# Shaping a small binder for a bdelloid F-box protein

The target, an F-box domain-containing protein from Bdelloidea, poses a problem of mixed chemistry. Its site is rich in leucine, isoleucine and valine, but also presents a lysine, hydroxyl groups and exposed backbone. A binder has to cover the oily surface while satisfying the polar groups it buries.

Target sequence: MENSCIQLNDLPDEILMIIFKKLTNMAVLYSLMDVNKRLNKIVHDTAFTNRLTLYASTTDGFIVPLPDYILDRFCLHILPKIYHKVKCLNLESVSIKRILLATNYPNLTGLALYNVQDGIVLDLLTGKIFYFDSSNHRYIKGISQLELFE

Starting binder, with three helices and 69 residues: MTVEEVGFNLMMRMHENPGAADAFIRYLERLAVAILNGTDDDFDAEAPISPDNKGAVDAYAREWRRRNQ

The predicted pose of the binder on its target:
């Protein structure tokens, strides 16, 4: 008798959420979005969409951009589908503009920026990265936590 | 492997191998069994797709730095 009598489709949603929480939100969204209707509903839950860290980190703590093919899927497909649920973004300097311009984020309240250059901070503060009303425009108004690192 | 390394390795393998989605689902099923049996603390990421690719993030970061100099 083979070992794996358990199929994901047979498990309750609550169990699937426990399983998926063993992975990062980024990996859950990237790997499971659009696999099927049920999994798509589960990964759209705020547990996986509220806080996204969109960079790679080495074992000794260096932060580097995600590969372009991962960024492509996030910026063109994933983020446009969950944008209204994203409340916090942890981003690194190379991909900041691409991610923030991929869609609007009407409920974004937290933004952590790593390895940022002064020019990028100035662009954010001066609205060059689309700082408008949430109802009709690209928008990052209402950020209550802006953290700058390194 | 850290959870970040597992996730990054998973995303890279999903891109590199068209059959990786089925292998990933089976990995999750084995993880589910481990969770239900209370053995998930010892569930090592012997990746169901291929041998553990420990250091994949570091190798990617090294290559990224090389290309961006």
């Amino acid at each position: 008798m083979e070992n794996s009598c358990i199929q994901l489709n047979d498990l309750p949603d609550e169990i699937l959420m426990i399983i998926f929480k063993k992975l990062t939100n980024m990996a859950v969204l990237y790997s499971l979005m659009d696999v099927n209707k049920r999994l798509n509903k589960i990964v759209h839950d705020t547990a996986f969409t509220n806080r996204l860290t969109l960079y790679a980190s080495t074992t000794d703590g260096f932060i580097v951009p995600l590969p372009d093919y991962i960024l492509d899927r996030f910026c063109l497909h994933i983020l446009p589908k969950i944008y209204h649920k994203v409340k916090c973004l942890n981003l690194e300097s190379v991909s900041i503009k691409r991610i923030l311009l991929a869609t609007n984020y009407p409920n974004l309240t937290g933004l952590a920026l790593y390895n940022v250059q002064d020019g990028i901070v100035l662009d954010l503060l001066t609205g060059k990265i689309f700082y408008f009303d949430s109802s009709n425009h690209r928008y990052i108004k209402g950020i209550s936590q802006l953290e700058l690192f390194e | 492997m850290t959870v970040e390394e597992v996730g990054f390795n998973l995303m890279m393998r999903m891109h590199e191998n068209p059959g990786a989605a089925d292998a990933f689902i089976r990995y999750l099923e084995r993880l589910a069994v481990a969770i239900l049996n209370g053995t998930d603390d010892d569930f090592d990421a012997e990746a169901p797709i291929s041998p553990d690719n420990k250091g994949a993030v570091d190798a990617y970061a090294r290559e990224w730095r090389r290309r961006n100099q």

All structures and changes in binding here are computed, and none is confirmed by measurement. Each round starts from the best design so far, and only improvements carry forward. Numbered residues belong to the binder unless marked as the target's.

## Round 1: E4D, F24M and E29Q

Problem: True or false: together, E4D, F24M and E29Q would favor binding.

Solution: False; they are predicted to disfavor it. On helix 2, Met24 keeps the phenylalanine's contacts with target Ser31 and Leu32 but loses Leu23. Gln29 adds a hydrogen bond to the target's Ile6 backbone, while Asp4, like the glutamate, only grazes target Thr24. Lost aromatic packing may matter, but no swap is isolated.

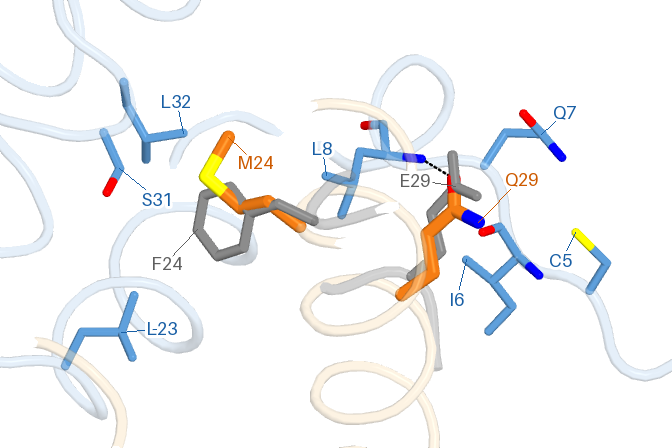
E29Q and F24M near target Ile6, Leu8, Leu23 and Leu32, with old side chains gray, new ones orange and target residues blue. Dashes in these pictures mark polar contacts in a single prediction; the discussion ignores those that don't recur across predictions.

## Round 2: H15W, E29Y and D40E

Problem: Tell me whether H15W, E29Y and D40E together affect binding.

Solution: They seem to: predicted binding weakens greatly. Trp15 on helix 1 gives up the histidine's contact with target Tyr69. Tyr29 keeps target Ile6 but loses Gln7, Leu8 and the hydrogen bond to that leucine's backbone. Glu40 preserves the loop's salt bridge to target Lys22. Either aromatic could be a poor fit.

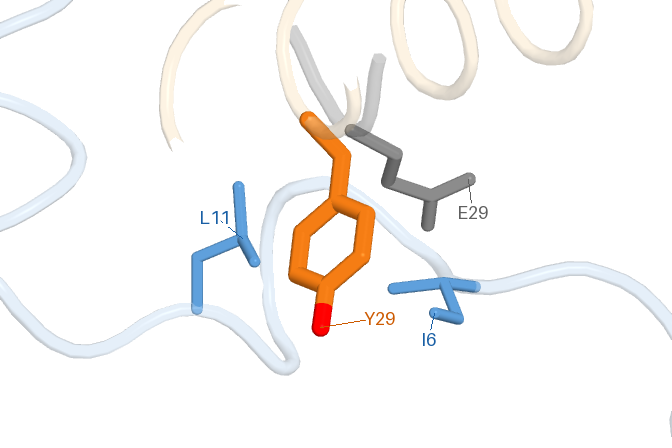
E29Y near target Ile6 and Leu11, with the old binder laid onto the new pose.

## Round 3: A21F

Problem: Could you tell me whether the A21F variant loses or gains affinity?

Solution: It gains predicted affinity, and the swap is kept. Ala21 on helix 2 has no steady target contact, whereas phenylalanine reaches target Val35. The longer reach may help, as may shifts that settle Glu4 against target Leu23 and Thr24.

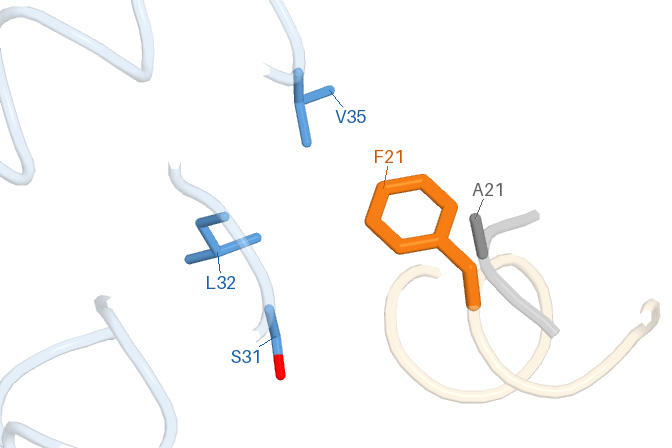
A21F near target Ser31, Leu32 and Val35.

## Round 4: R30D

Problem: True or false: R30D would favor binding.

Solution: False; the prediction is weaker binding. Neither side chain at this helix 2 position steadily touches the target. The charge reversal may act indirectly, since helix 1 loses contacts with target Leu23, Met26 and Pro67.

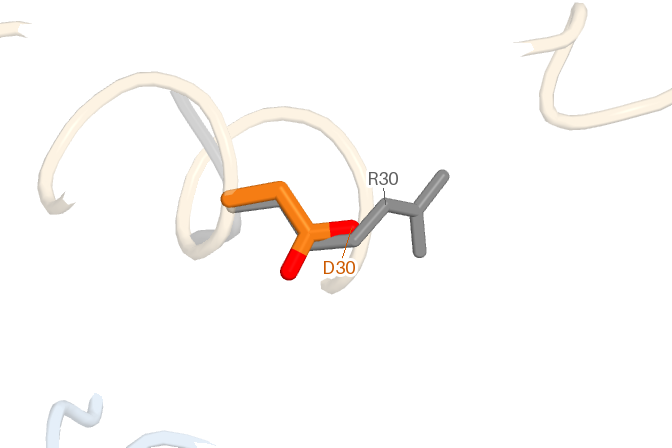
R30D, with no target residue close enough to draw.

## Round 5: L36V

Problem: Does L36V affect how the binder holds the target?

Solution: It seems to: modelled binding weakens. Leu36 on helix 2 brushes target Ile6, Leu11 and Ile15, while the shorter valine makes no steady contact. Even light cover of this oily patch appears useful.

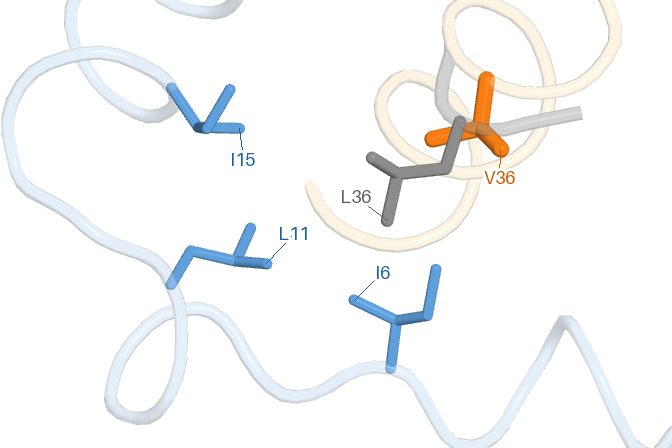
L36V near target Ile6, Leu11 and Ile15.

## Round 6: E29K

Problem: Please tell me whether E29K loses or gains affinity.

Solution: It is predicted to lose affinity. Glu29 lies along target Ile6, Gln7 and Leu8 and hydrogen-bonds to that leucine's backbone. Lysine retains only the leucine packing, plausibly because its amine cannot accept a hydrogen bond.

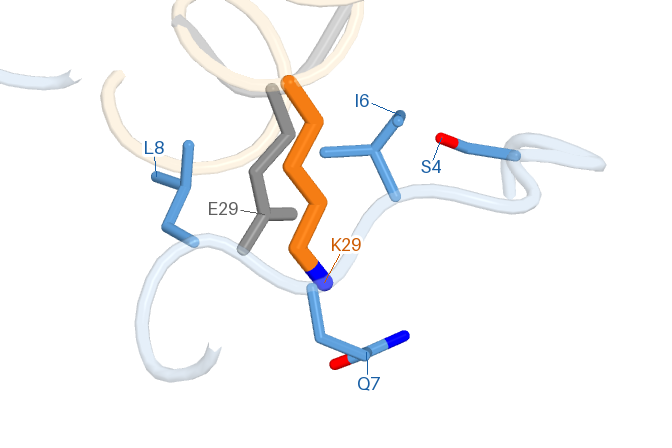
E29K near target Ile6, Gln7 and Leu8.

## Round 7: E4M

Problem: True or false: E4M would favor binding.

Solution: False; it is expected to disfavor binding. Glu4 on helix 1 rests against target Leu23 and Thr24, but methionine merely skims target Thr24, Tyr55 and Ser57. Met12 also loses its backbone hydrogen bond to target Tyr69, suggesting a less well seated helix.

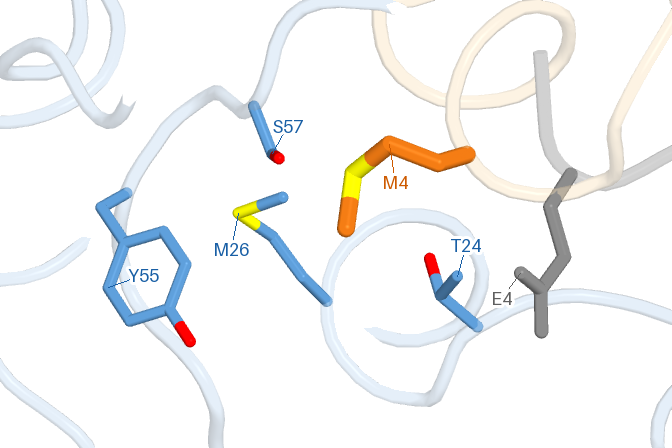
E4M near target Thr24, Tyr55 and Ser57, with the old binder laid onto the new pose.

## Round 8: F21Q

Problem: Tell me whether F21Q affects binding.

Solution: It doesn't appear to in the prediction, so Phe21 stays. Glutamine still reaches target Val35 and adds a hydrogen bond to the target's Ser31 backbone, which may offset losing the ring.

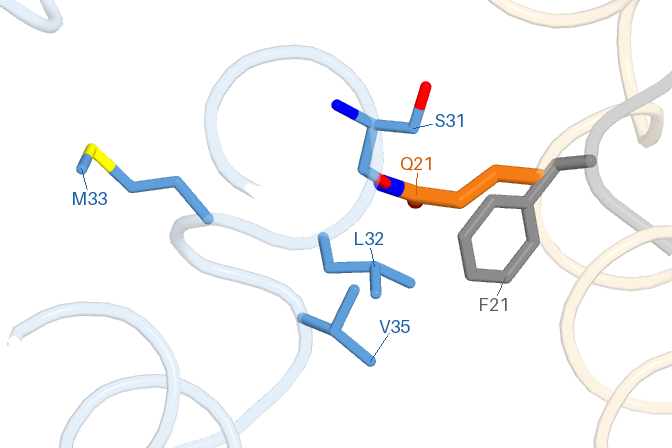
F21Q near target Ser31, Leu32 and Val35.

## Round 9: E4W

Problem: Would the E4W variant lose or gain affinity?

Solution: It loses computed affinity. Tryptophan keeps the glutamate's contact with target Thr24 but drops Leu23. As with methionine, a more hydrophobic side chain seems to fit this spot less well.

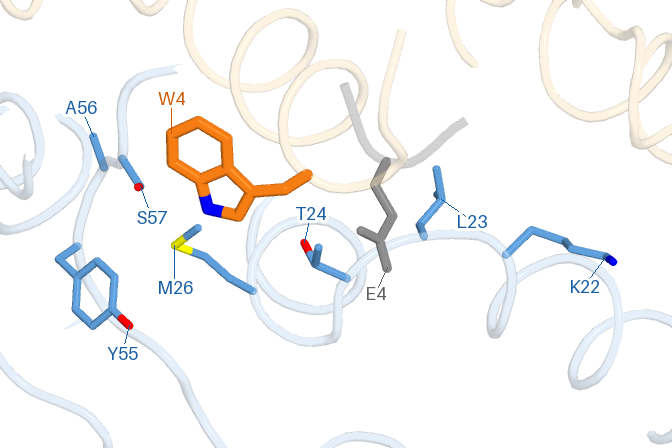
E4W near target Leu23, Thr24 and Tyr55.

## Round 10: A32I

Problem: True or false: A32I would favor binding.

Solution: False; modelled binding declines. Ala32 on helix 2 sits against target Ile19, and isoleucine adds target Leu11. Yet Glu4 loses its contacts, so the branched side chain may crowd a snug space and shift the binder.

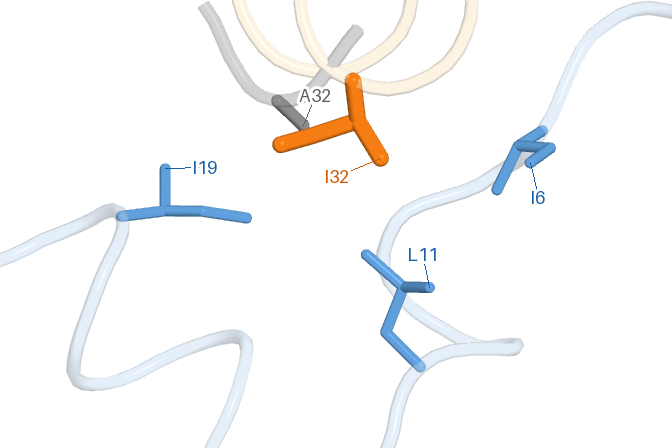
A32I near target Ile6, Leu11 and Ile19.

## Round 11: I35D

Problem: Does I35D make a difference to binding?

Solution: It seems to: predicted binding weakens. Ile35 on helix 2 covers target Ile18, Ile19 and Lys22. Aspartate gains a salt bridge to the lysine but loses the first isoleucine. The ion pair probably cannot repay the cost of putting charge against oily surface.

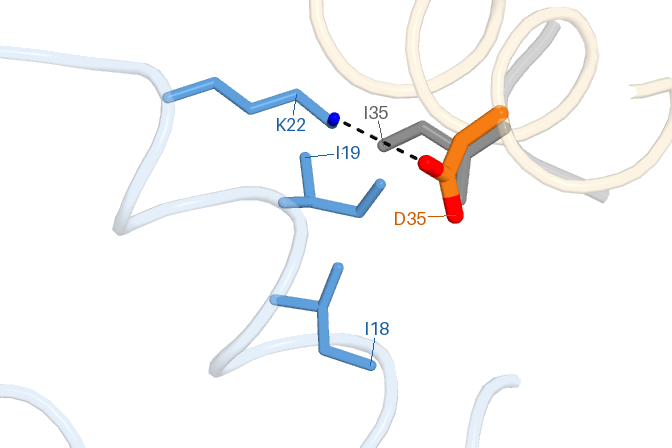
I35D near target Ile18, Ile19 and Lys22.

## Round 12: W64Y

Problem: I'd be thankful to know whether W64Y loses or gains affinity.

Solution: It is computed to gain affinity, and the swap carries forward. Both rings on helix 3 lie against target Val64 and Pro65. Elsewhere, Leu36 now meets target Ile15, while Arg65 leaves target Phe62. The smaller ring may fit more easily, though the contacts don't settle why.

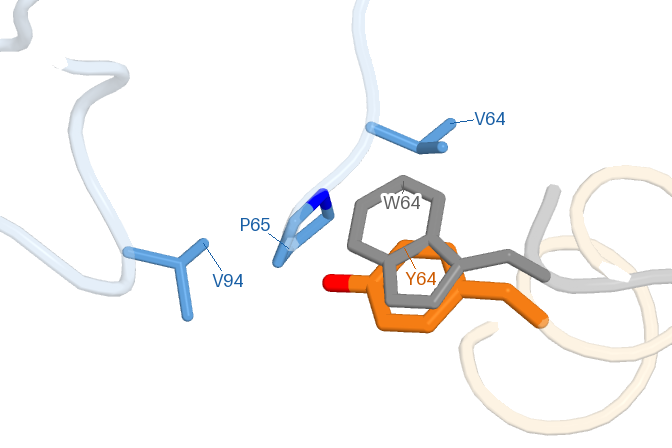
W64Y near target Val64, Pro65 and Val94.

## Round 13: F21L

Problem: True or false: F21L would favor binding.

Solution: False; predicted binding falls sharply. Leucine touches target Val35 as phenylalanine does, so that contact cannot explain the drop. Leucine offers neither a flat ring nor glutamine's hydrogen bond, and Leu28, Leu36 and Asp58 each lose a contact, hinting at a wider shift.

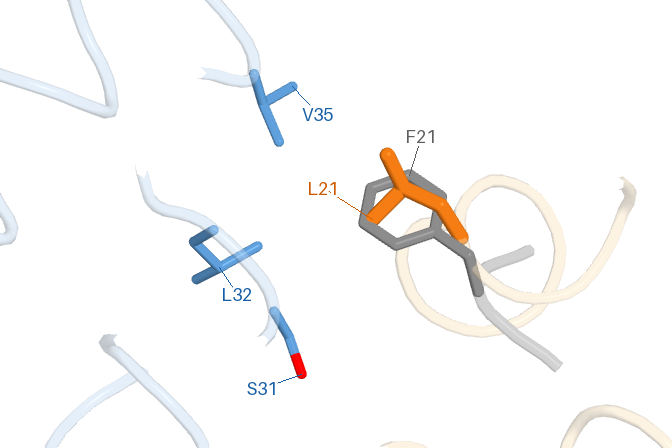
F21L near target Ser31, Leu32 and Val35.

## Round 14: L28N

Problem: Tell me whether L28N affects binding.

Solution: It seems to: modelled binding is far weaker. Leu28 on helix 2 nestles among target Leu8, Ile19, Phe20 and Leu23, and asparagine keeps only the first two. Its amide probably both underfills this hydrophobic pocket and lacks polar partners there.

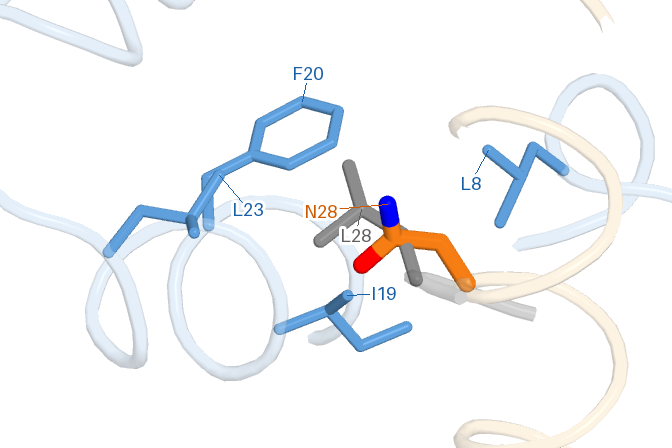
L28N near target Leu8, Ile19, Phe20 and Leu23.

## Round 15: D58N

Problem: Could you say whether D58N loses or gains affinity?

Solution: It loses a great deal of predicted affinity. Asp58 on helix 3 rests against target Thr59 and hydrogen-bonds to both its backbone and its hydroxyl. Asparagine keeps only the backbone bond, suggesting that this grip needs both carboxylate oxygens.

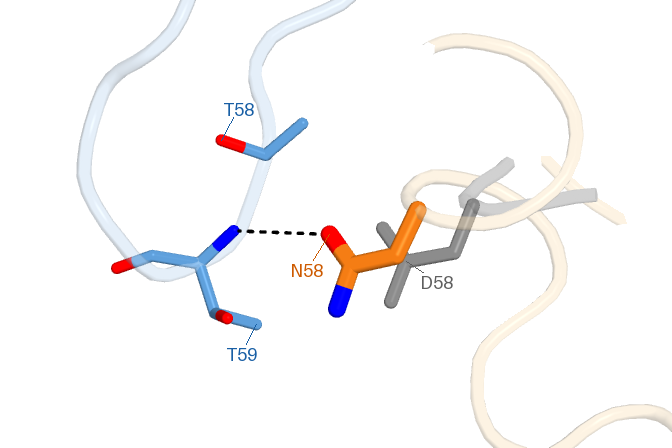
D58N near target Thr58 and Thr59.

## Round 16: S50D

Problem: True or false: S50D would favor binding.

Solution: False; binding is expected to weaken. Neither side chain at this loop position steadily touches the target. Leu28 and Leu36 each lose a contact while others appear, leaving the cause unclear.

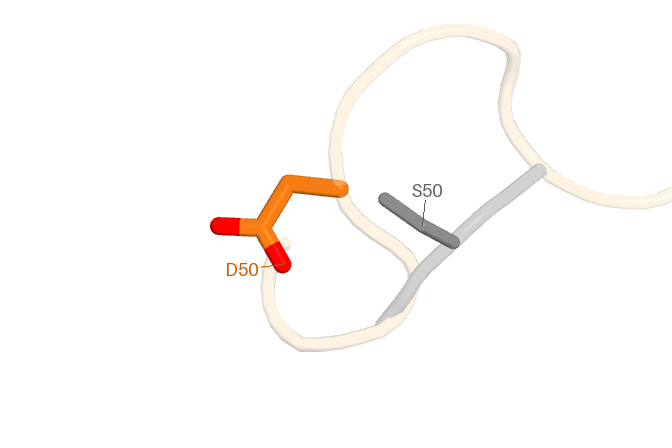
S50D, with the old binder laid onto the new pose and no target residue close enough to draw.

## Round 17: M12F, R30D and P48S

Problem: Do M12F, R30D and P48S together affect binding?

Solution: They seem to: predicted binding improves, and all three are kept. On helix 1, Phe12 retains the methionine's contact with target Pro67 and its backbone hydrogen bond to target Tyr69, and adds target Ala56, Leu66 and Ile70. Asp30 now grazes target Asn3, while loop position 48 still has no steady contact. The ring's broader packing is a plausible cause, especially as R30D alone was unfavorable, but it is never tested separately.

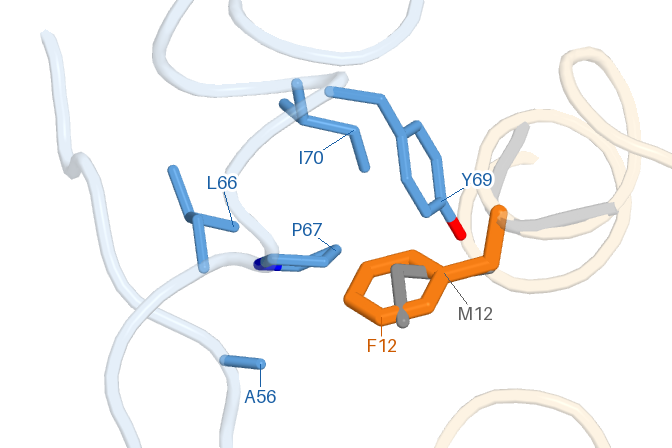
M12F near target Ala56, Leu66, Pro67, Tyr69 and Ile70.

## Round 18: M11V

Problem: Please tell me whether M11V loses or gains affinity.

Solution: Neither gain nor loss is predicted, so Met11 stays. Both side chains on helix 1 touch target Met26, Ala27 and Tyr30, so a shorter hydrophobic group apparently suffices.

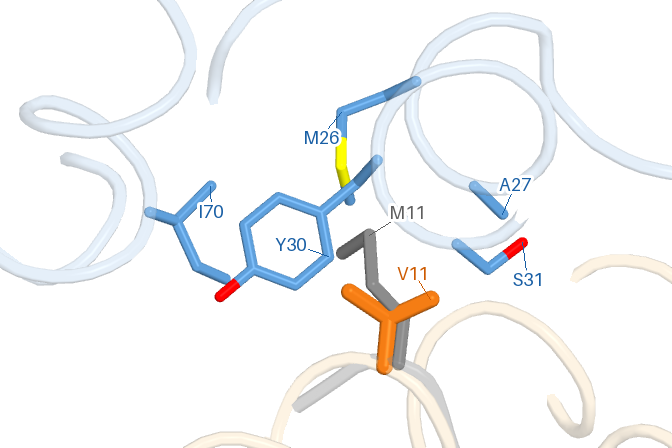
M11V near target Met26, Ala27 and Tyr30.

## What this target wants

The best design comes from round 17 and carries M12F, A21F, R30D, P48S and W64Y. Its modelled interface is confident, and it is predicted to bind far better than the start.

Final sequence: MTVEEVGFNLMFRMHENPGAFDAFIRYLEDLAVAILNGTDDDFDAEASISPDNKGAVDAYAREYRRRNQ

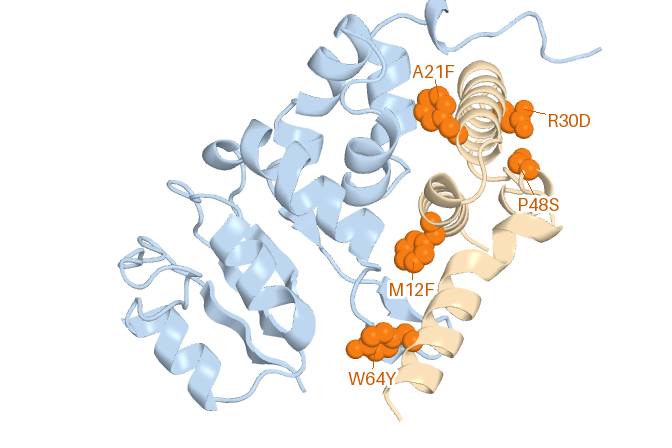
The final complex, with the target pale blue, the binder pale orange and the changed side chains as orange spheres.

The predictions favor a hydrophobic face on helix 2: Leu28 in the pocket around target Phe20, small Ala32 and Ile35 against target Ile19, and Leu36 reaching target Ile15. Phe24 also lines this face, though it is never varied alone. Position 21 does well with phenylalanine or glutamine, but poorly with leucine.

On helix 1, the favored design places aromatic Phe12 by target Pro67, with either methionine or valine serving at 11. Glutamate suits position 4 better than methionine or tryptophan. On helix 3, tyrosine is preferred to tryptophan at 64.

Acidic side chains supply polar anchors: Asp58 to target Thr59, Glu29 to the target's Leu8 backbone, and Asp40 to target Lys22. The predictions argue against neutralizing Asp58, reversing the charge at 29, putting polar groups at 28 or 35, enlarging 32 or shortening 36.